The surface we are looking at is one face of a helix and the strands beside it, on the UPF0102 protein AN477_22195 from Alicyclobacillus. It offers a mix of hydrophobic side chains, charged side chains and exposed backbone, and a 78-residue minibinder covers it with two helices.

Here is the target: MNDRQLLGRAGEEFVERYLGSCLGWNIVSRNWRCAAGELDLVAIEHECLVIVEVRTRRGIETGRAVEAVDRKKLRQLYRVIPFFLAAFQSLSQLPLRLDVVALHIEHWTVQELTHVRNALILDLLYS

And here is the starting binder: MTLLEKMQKRAINLNGTVNIALYVTKEFIKDLENDDDDEFEELKKEVVKDLKEIAEILSPVYNKAHRIYMRLLEAEKQ

Folding the sequences together gives this model.
Amino acid sequence: MNDRQLLGRAGEEFVERYLGSCLGWNIVSRNWRCAAGELDLVAIEHECLVIVEVRTRRGIETGRAVEAVDRKKLRQLYRVIPFFLAAFQSLSQLPLRLDVVALHIEHWTVQELTHVRNALILDLLYS
Amino acid sequence: MTLLEKMQKRAINLNGTVNIALYVTKEFIKDLENDDDDEFEELKKEVVKDLKEIAEILSPVYNKAHRIYMRLLEAEKQ
Repeated sequence: MNDRQLLGRAGEEFVERYLGSCLGWNIVSRNWRCAAGELDLVAIEHECLVIVEVRTRRGIETGRAVEAVDRKKLRQLYRVIPFFLAAFQSLSQLPLRLDVVALHIEHWTVQELTHVRNALILDLLYS
Repeated sequence: MTLLEKMQKRAINLNGTVNIALYVTKEFIKDLENDDDDEFEELKKEVVKDLKEIAEILSPVYNKAHRIYMRLLEAEKQ
């Protein structure tokens, strides 16, 4: 496993602990995969199903990618979420939202954690 | 930014950094234990012993860093 893969997995594991142990969320799945792609983390906050996109960046990466979810990512989510809800039908009635948790990691140290709640209103997925 | 917000940012930085160190330590142990090459077997055993001791040291450090952050979150509710 190369350093990029190791750092990404370490970041996802920390975000899972942040959501579960620090925020008290119920973690439903981790690295869920289907033919259409994958979801980093899926959790329940209170009675809301939250898709959590984890972004880990290192070095001198420019821009604030954490602040936006682009159309390419939205199209991926459109394809994957229905497969997830089919597999977890008991959760399909819950309100759904997308959060982004971005980690800036430099030299294996966490420089910043940014949690953007409701990073995109998912009404485009249901209208 | 308030002092409480600055403290929270520093605490999450610390908590996250210790968590990464613990994760990397555990992955190193897994790599050595899953390696079926018998070259350097005695060296691998010594390194695994040391890595397990490092993980034992890092676990309570992580727990203390976590408690600091939780205390600061609780203070925010005031």

Every structure and binding effect we discuss comes from prediction, and none has been measured.

At the start, the binder's first helix lies against target Leu6, Arg9, Ala10, Glu13 and Phe14 and hydrogen-bonds to the strand backbone at target Val110 and Gln111. Its second helix rests on target Ser21 and Cys22. Substitutions are always in the binder, and each mutant is compared with the best design so far, which we call the working design.

We begin with Asn15Gln+Lys26Glu+Tyr62Val+Leu73Arg. Asn15 grazes target Phe14 and Cys22, Tyr62 grazes target Arg17, and Leu73 just reaches target Cys22. Lys26 sits near the like charge of that same arginine. The mutant is predicted to bind worse, and it has no reliable placement. Any relief of charge repulsion may be outweighed by the other changes.

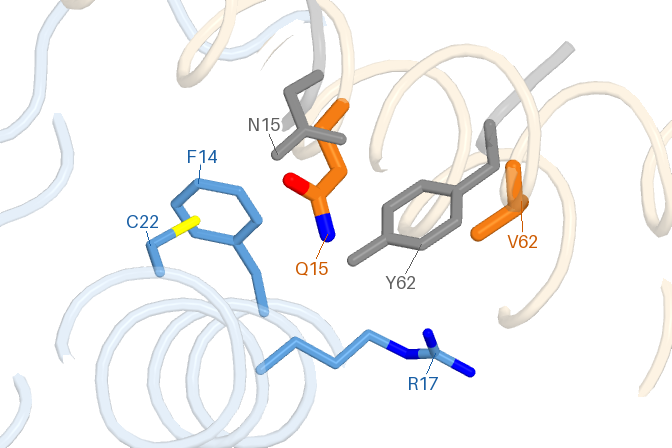
Asn15Gln and Tyr62Val, with old side chains in gray and new ones in orange, near target Phe14, Arg17 and Cys22 in blue. Throughout, dashed lines are the polar contacts of just the one model drawn; only those that persist from model to model count as bonds in the text.

Ile12Val trims a first-helix residue that rests against target Phe14 and Leu113. It is predicted to be neutral, so we stay with the starting design. Valine touches target Glu112 and Leu113, which suggests that the extra methyl group is dispensable.

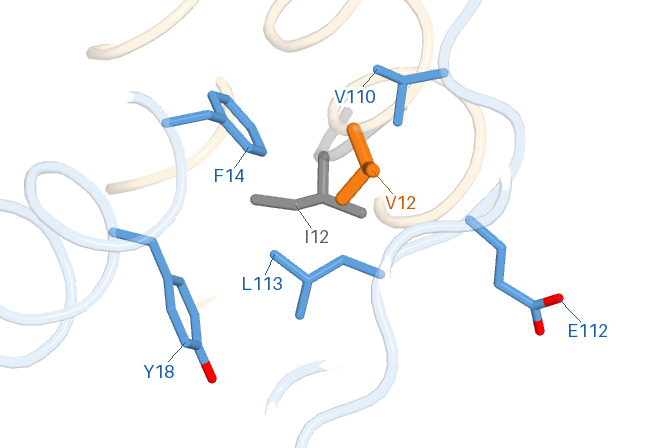
Ile12Val near target Phe14, Glu112 and Leu113.

Ile12Val+Asn19Phe repeats that trim and replaces an asparagine that hydrogen-bonds to target Glu13 and touches target Phe14. The predicted effect is strongly positive, and this becomes the working design. Phe19 spreads across target Ala10, Glu13, Phe14 and Arg17. On the second helix, His66 gains a hydrogen bond to target Ser21, and Tyr69 and Leu73 reach target Tyr18.

Since valine alone changes little, phenylalanine probably supplies the gain. Glutamate and arginine have hydrocarbon stems beneath their charged tips, and covering those along with a neighboring ring may be worth more than the lost hydrogen bond.

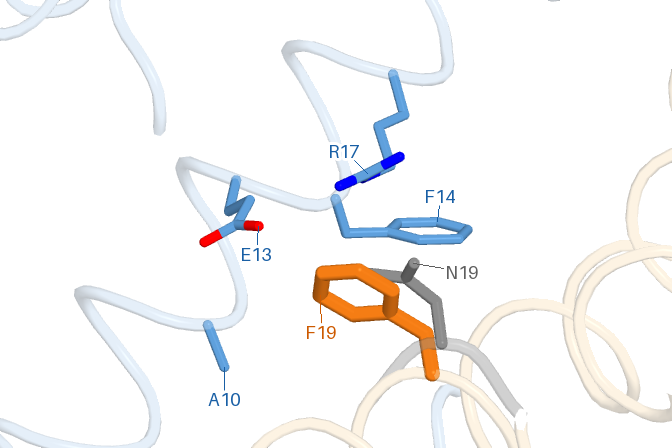
Asn19Phe with target Ala10, Glu13, Phe14 and Arg17.

Asp37Ser removes a charge from a binder loop that has no lasting contact with the target. Predicted binding is essentially unchanged, and we keep aspartate. Serine makes no lasting contact either, which likely explains the indifference.

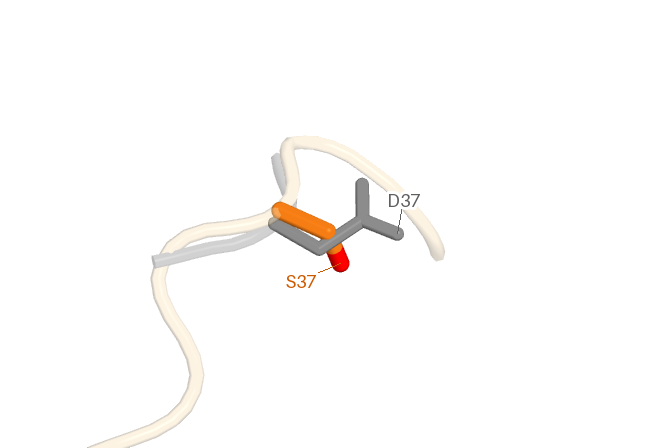
Asp37Ser, with no target residue close enough to show.

Now take Thr17Ser+Glu46Gln+Asn63Asp+Met70Thr. Thr17 touches target Thr109 and hydrogen-bonds to the backbone of target Val110. In the second helix, Met70 meets target Cys22, while Glu46 and Asn63 have no regular partner on the target. The set is predicted to be beneficial, and all four substitutions go forward. Ser17 and Thr70 keep their predecessors' partners, so the contacts neither explain the gain nor single out its source.

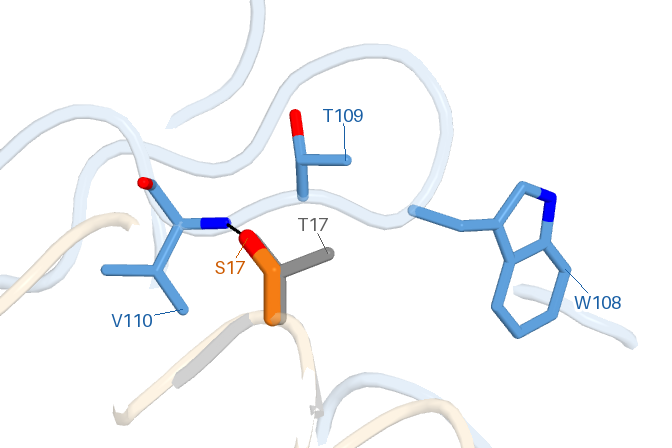
Thr17Ser beside target Trp108, Thr109 and Val110.

Val12Phe+Thr70Trp puts aromatic rings where valine meets target Phe14 and Leu113 and threonine meets target Cys22. This mutant is predicted to bind far worse. No dependable complex emerges, perhaps because one or both sites lack room for a ring.

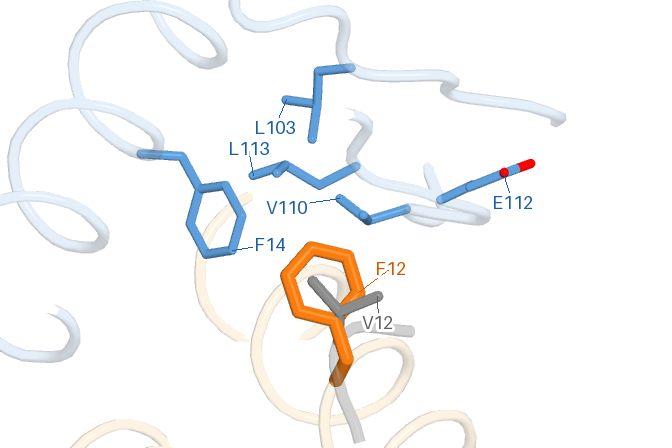
Val12Phe among target Phe14, Leu103, Val110 and Leu113.

Lys9Gly+Ile20Leu+Tyr23His+His66Arg involves both helices. Lys9 brushes target Gln111, Ile20 sits against target Ile105 and Trp108, Tyr23 covers target Leu6, Arg9, Ala10 and Glu13, and His66 meets target Ser21. The predicted effect is strongly negative, and the binder's position becomes uncertain. A smaller ring at 23 may cover less surface, and glycine may loosen the helix, but we cannot separate the four changes.

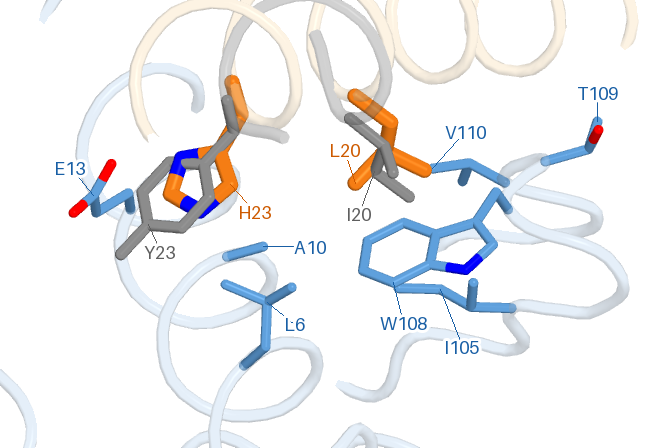
Ile20Leu and Tyr23His with target Leu6, Ala10, Glu13, Ile105 and Trp108.

In Val12Leu+Phe19Leu+Tyr23Val+Lys77Gln, the two original rings together span the target helix from Leu6 to Arg17. Val12 touches target Phe14 and Leu113, and Lys77 skims target Leu23. The combination is predicted to be highly deleterious, with no trustworthy arrangement to inspect. Losing both broad aromatic surfaces at once is a plausible cause.

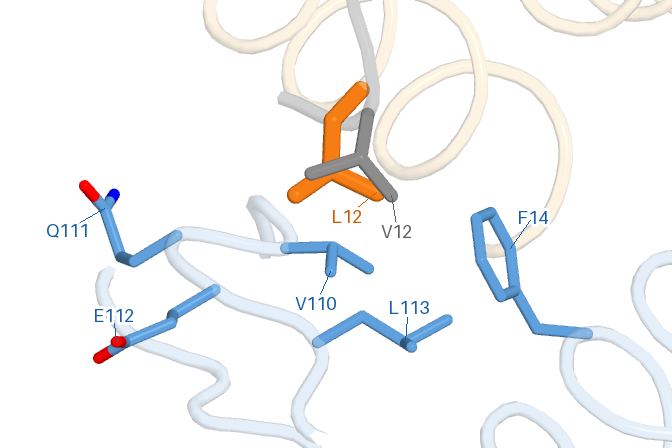
Val12Leu near target Phe14, Val110 and Leu113.

Asn15Leu changes a first-helix amide that now lies against target Phe14. The mutant is predicted to bind far better and becomes our working design. Leucine touches the same ring, and a hydrocarbon probably suits it better than an amide, which pays a price for leaving water. Nearby, Asn13 shifts its hydrogen bond from the backbone of target Val110 to that of Gln111. Val12 loses contact with target Phe14, as does Phe19 with target Ala10.

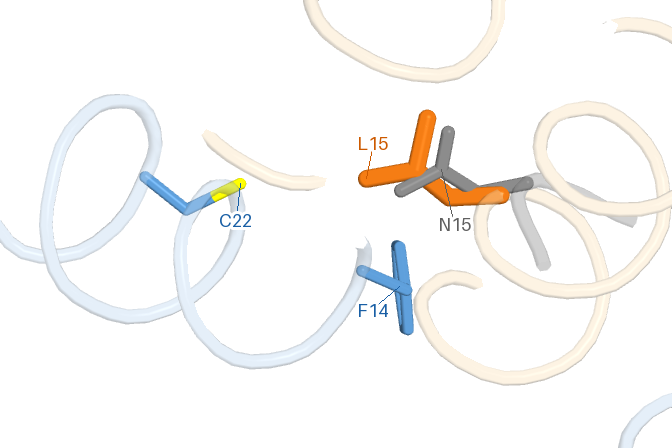
Asn15Leu beside target Phe14 and Cys22.

Phe19Ile replaces the ring lying over target Glu13, Phe14 and Arg17 with a branched chain. The predicted effect is negative. Isoleucine reaches the same residues, but Leu15 loses its contact with target Phe14. Although other contacts appear elsewhere, a flat ring seems to fit this patch better.

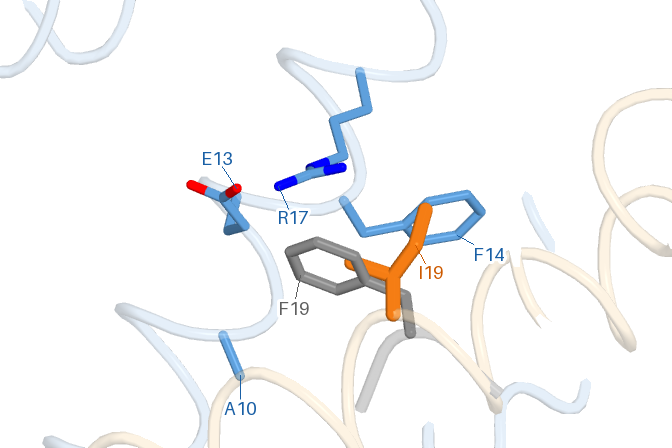
Phe19Ile with target Ala10, Glu13, Phe14 and Arg17.

Leu14Ile alters a binder residue that belongs to the first helix yet does not consistently touch the target. It is predicted to be neutral, and leucine stays. Isoleucine also remains out of the interface, so its different branching probably matters little.

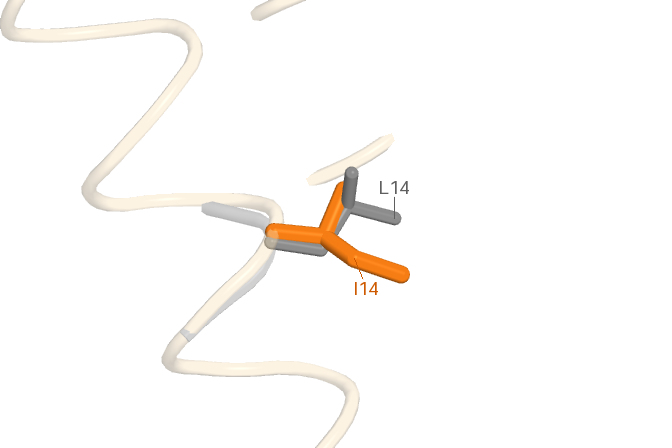
Leu14Ile, with no target residue within drawing range.

Asn13His+Ser17Trp takes us to the strand, where Asn13 hydrogen-bonds to the backbone of target Gln111 and Ser17 to that of target Val110. The pair is predicted to be severely deleterious, and the binder cannot be placed with confidence. Bonds to backbone need precise distances and angles, which these larger side chains may be unable to meet.

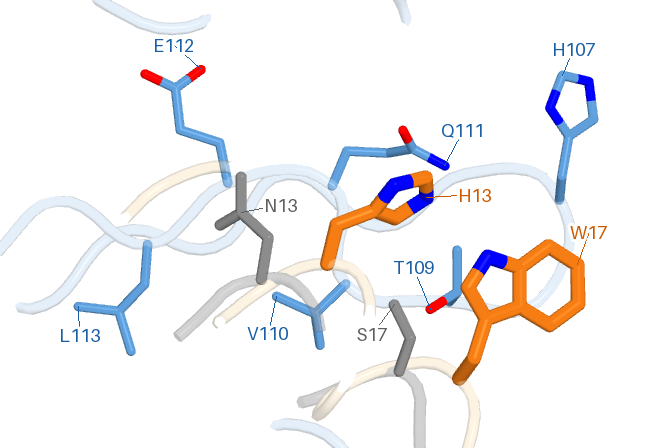
Asn13His and Ser17Trp along target Thr109, Val110 and Gln111.

Ile20Ala+Leu73Phe shrinks the residue against target Ile105 and Trp108 and enlarges one against target Cys22. Predicted binding is far worse, with no convincing pose. Alanine could leave a hydrophobic gap, phenylalanine could crowd the second helix's contact, or both could contribute.

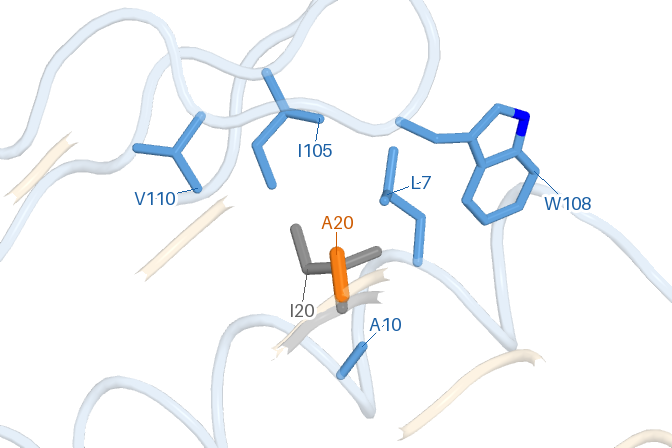
Ile20Ala, overlaid on the working design's pose, with target Leu7, Ala10, Ile105 and Trp108.

Thr70Met restores the starting residue where threonine touches target Cys22. The predicted effect is neutral, so threonine remains. Methionine meets the same cysteine, while Val12 gains target Tyr18 and His66 packs less against target Ser21. This suggests that Met70Thr was not the main source of the earlier gain from four substitutions.

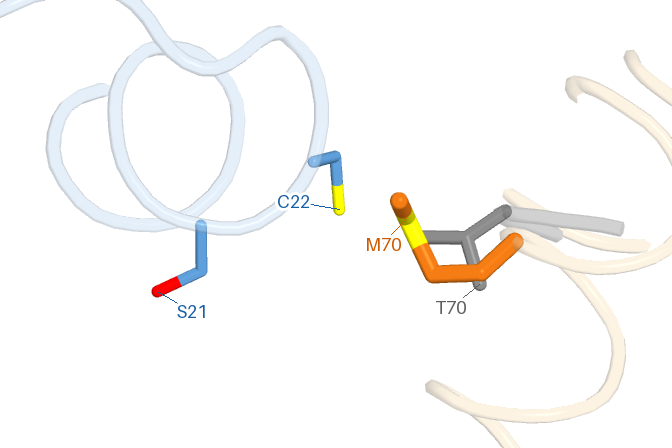
Thr70Met beside target Ser21 and Cys22.

Phe19Lys introduces a positive charge where the ring covers target Glu13, Phe14 and Arg17. This mutant is predicted to bind far worse, and its contacts cannot be read reliably. Lysine could in principle pair with the glutamate, but it would also lie near the arginine and probably covers the target's ring poorly.

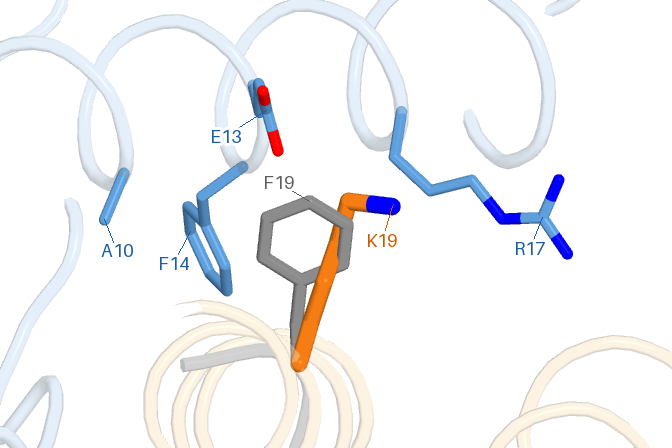
Phe19Lys near target Glu13, Phe14 and Arg17.

Consider Asn13Gln+Leu15Phe+Phe19Gln+Leu73Phe. Asn13 bonds to the target strand, Leu15 and Phe19 share target Phe14, and Leu73 touches target Cys22. The predicted effect is strongly negative, leaving no well-defined complex. An amide at 19 may undo the hydrophobic coverage there, although the other three changes could matter too.

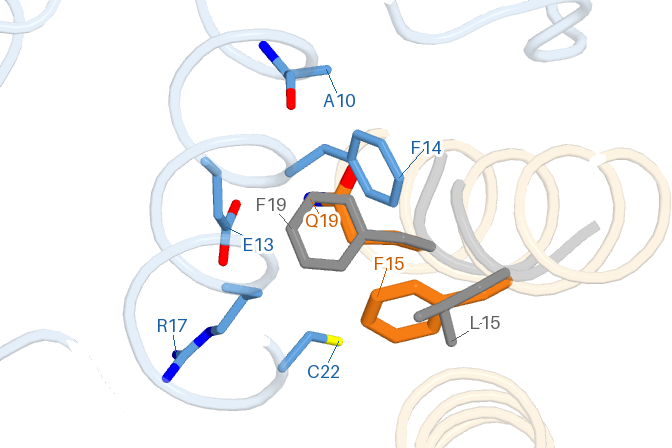
Phe19Gln and Leu15Phe with target Glu13, Phe14, Arg17 and Cys22.

Asn13Arg+Leu15Ala+Phe19Met+Tyr23Phe changes those same three first-helix residues, plus the tyrosine over target Leu6, Arg9, Ala10 and Glu13. It is predicted to be highly deleterious, and the docking is uncertain. Reduced cover for target Phe14 and a disrupted backbone bond are both plausible causes. We cannot tell from this whether the tyrosine's hydroxyl matters.

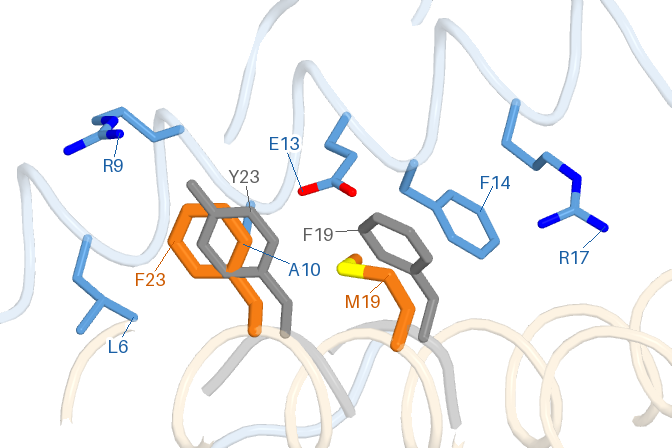
Tyr23Phe and Phe19Met along target Leu6, Arg9, Glu13, Phe14 and Arg17.

Phe19Leu, on its own, offers another aliphatic replacement for the ring on target Glu13, Phe14 and Arg17. It is predicted to bind worse. Leucine keeps those partners, and Val12 regains target Phe14. As with isoleucine, hydrophobicity appears enough to preserve the pose, while the ring's breadth adds something more.

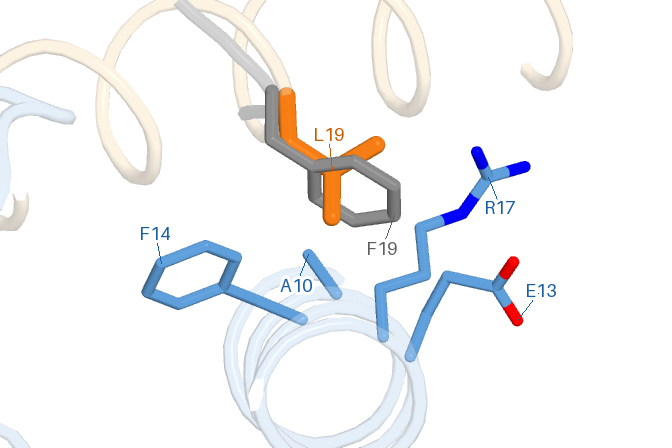
Phe19Leu with target Ala10, Glu13, Phe14 and Arg17.

Leu15Glu+Gly16Leu+Ser17Tyr+Val24Ser runs along the first helix. Leu15 rests on target Phe14, Gly16 lightly touches target Phe14 and Val110, Ser17 bonds to the target strand, and Val24 meets target Leu6 and Trp108. The predicted effect is strongly negative, with no credible placement. Two hydrophobic contacts turn polar and two small residues grow bulky, and either kind of change could disturb the fit.

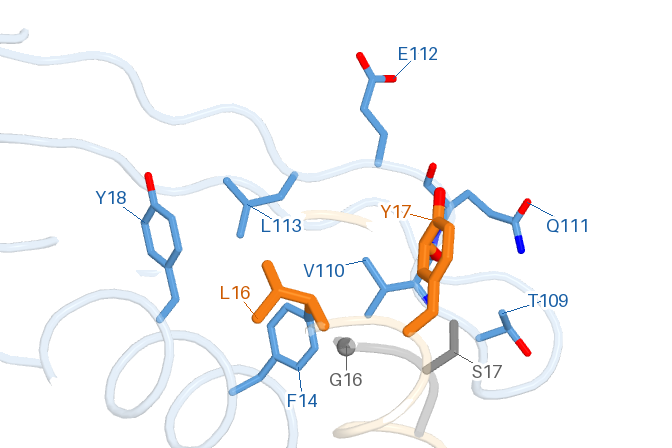
Ser17Tyr and Gly16Leu near target Phe14, Thr109, Val110 and Leu113.

The best design overall therefore carries Ile12Val+Asn15Leu+Thr17Ser+Asn19Phe+Glu46Gln+Asn63Asp+Met70Thr. It is predicted to bind far better than the start, through a confidently modelled interface.

Here is its sequence: MTLLEKMQKRAVNLLGSVFIALYVTKEFIKDLENDDDDEFEELKKQVVKDLKEIAEILSPVYDKAHRIYTRLLEAEKQ

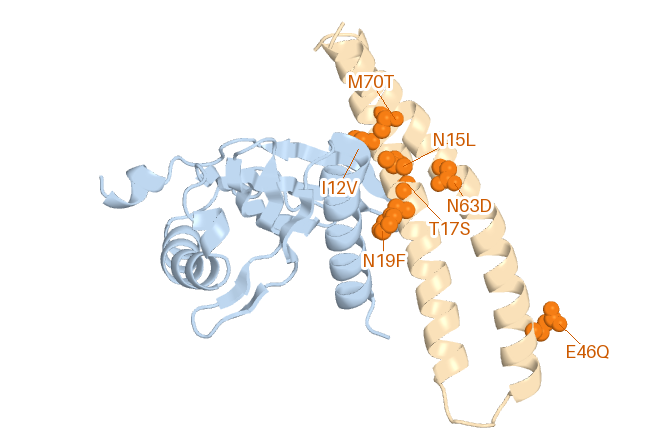
The whole final complex, with the target in pale blue, the binder in pale orange and side chains that differ from the start as orange spheres.

So what does this target want? Above all, the predictions favor hydrophobic cover around target Phe14, with leucine at binder position 15 and phenylalanine at 19. They accept valine or isoleucine at 12, against target Leu113, and threonine or methionine at 70, against target Cys22.

The favored design also keeps short polar side chains, Asn13 and Ser17, bonded to the target's strand backbone. Ile20 and Val24 provide aliphatic packing around target Trp108, and Tyr23 lays a ring along the target helix. On the second helix, His66 hydrogen-bonds to target Ser21, while Tyr69 and Leu73 cover target Cys22. These preferences are less certain, because those positions change only in combination or not at all.

The predictions argue against replacing the ring at 19 with a branched aliphatic chain, and more strongly against lysine there or asparagine at 15 or 19. More tentatively, they discourage bulky residues at 12, 13, 16, 17, 70 and 73, and smaller ones at 20, 23 and 24.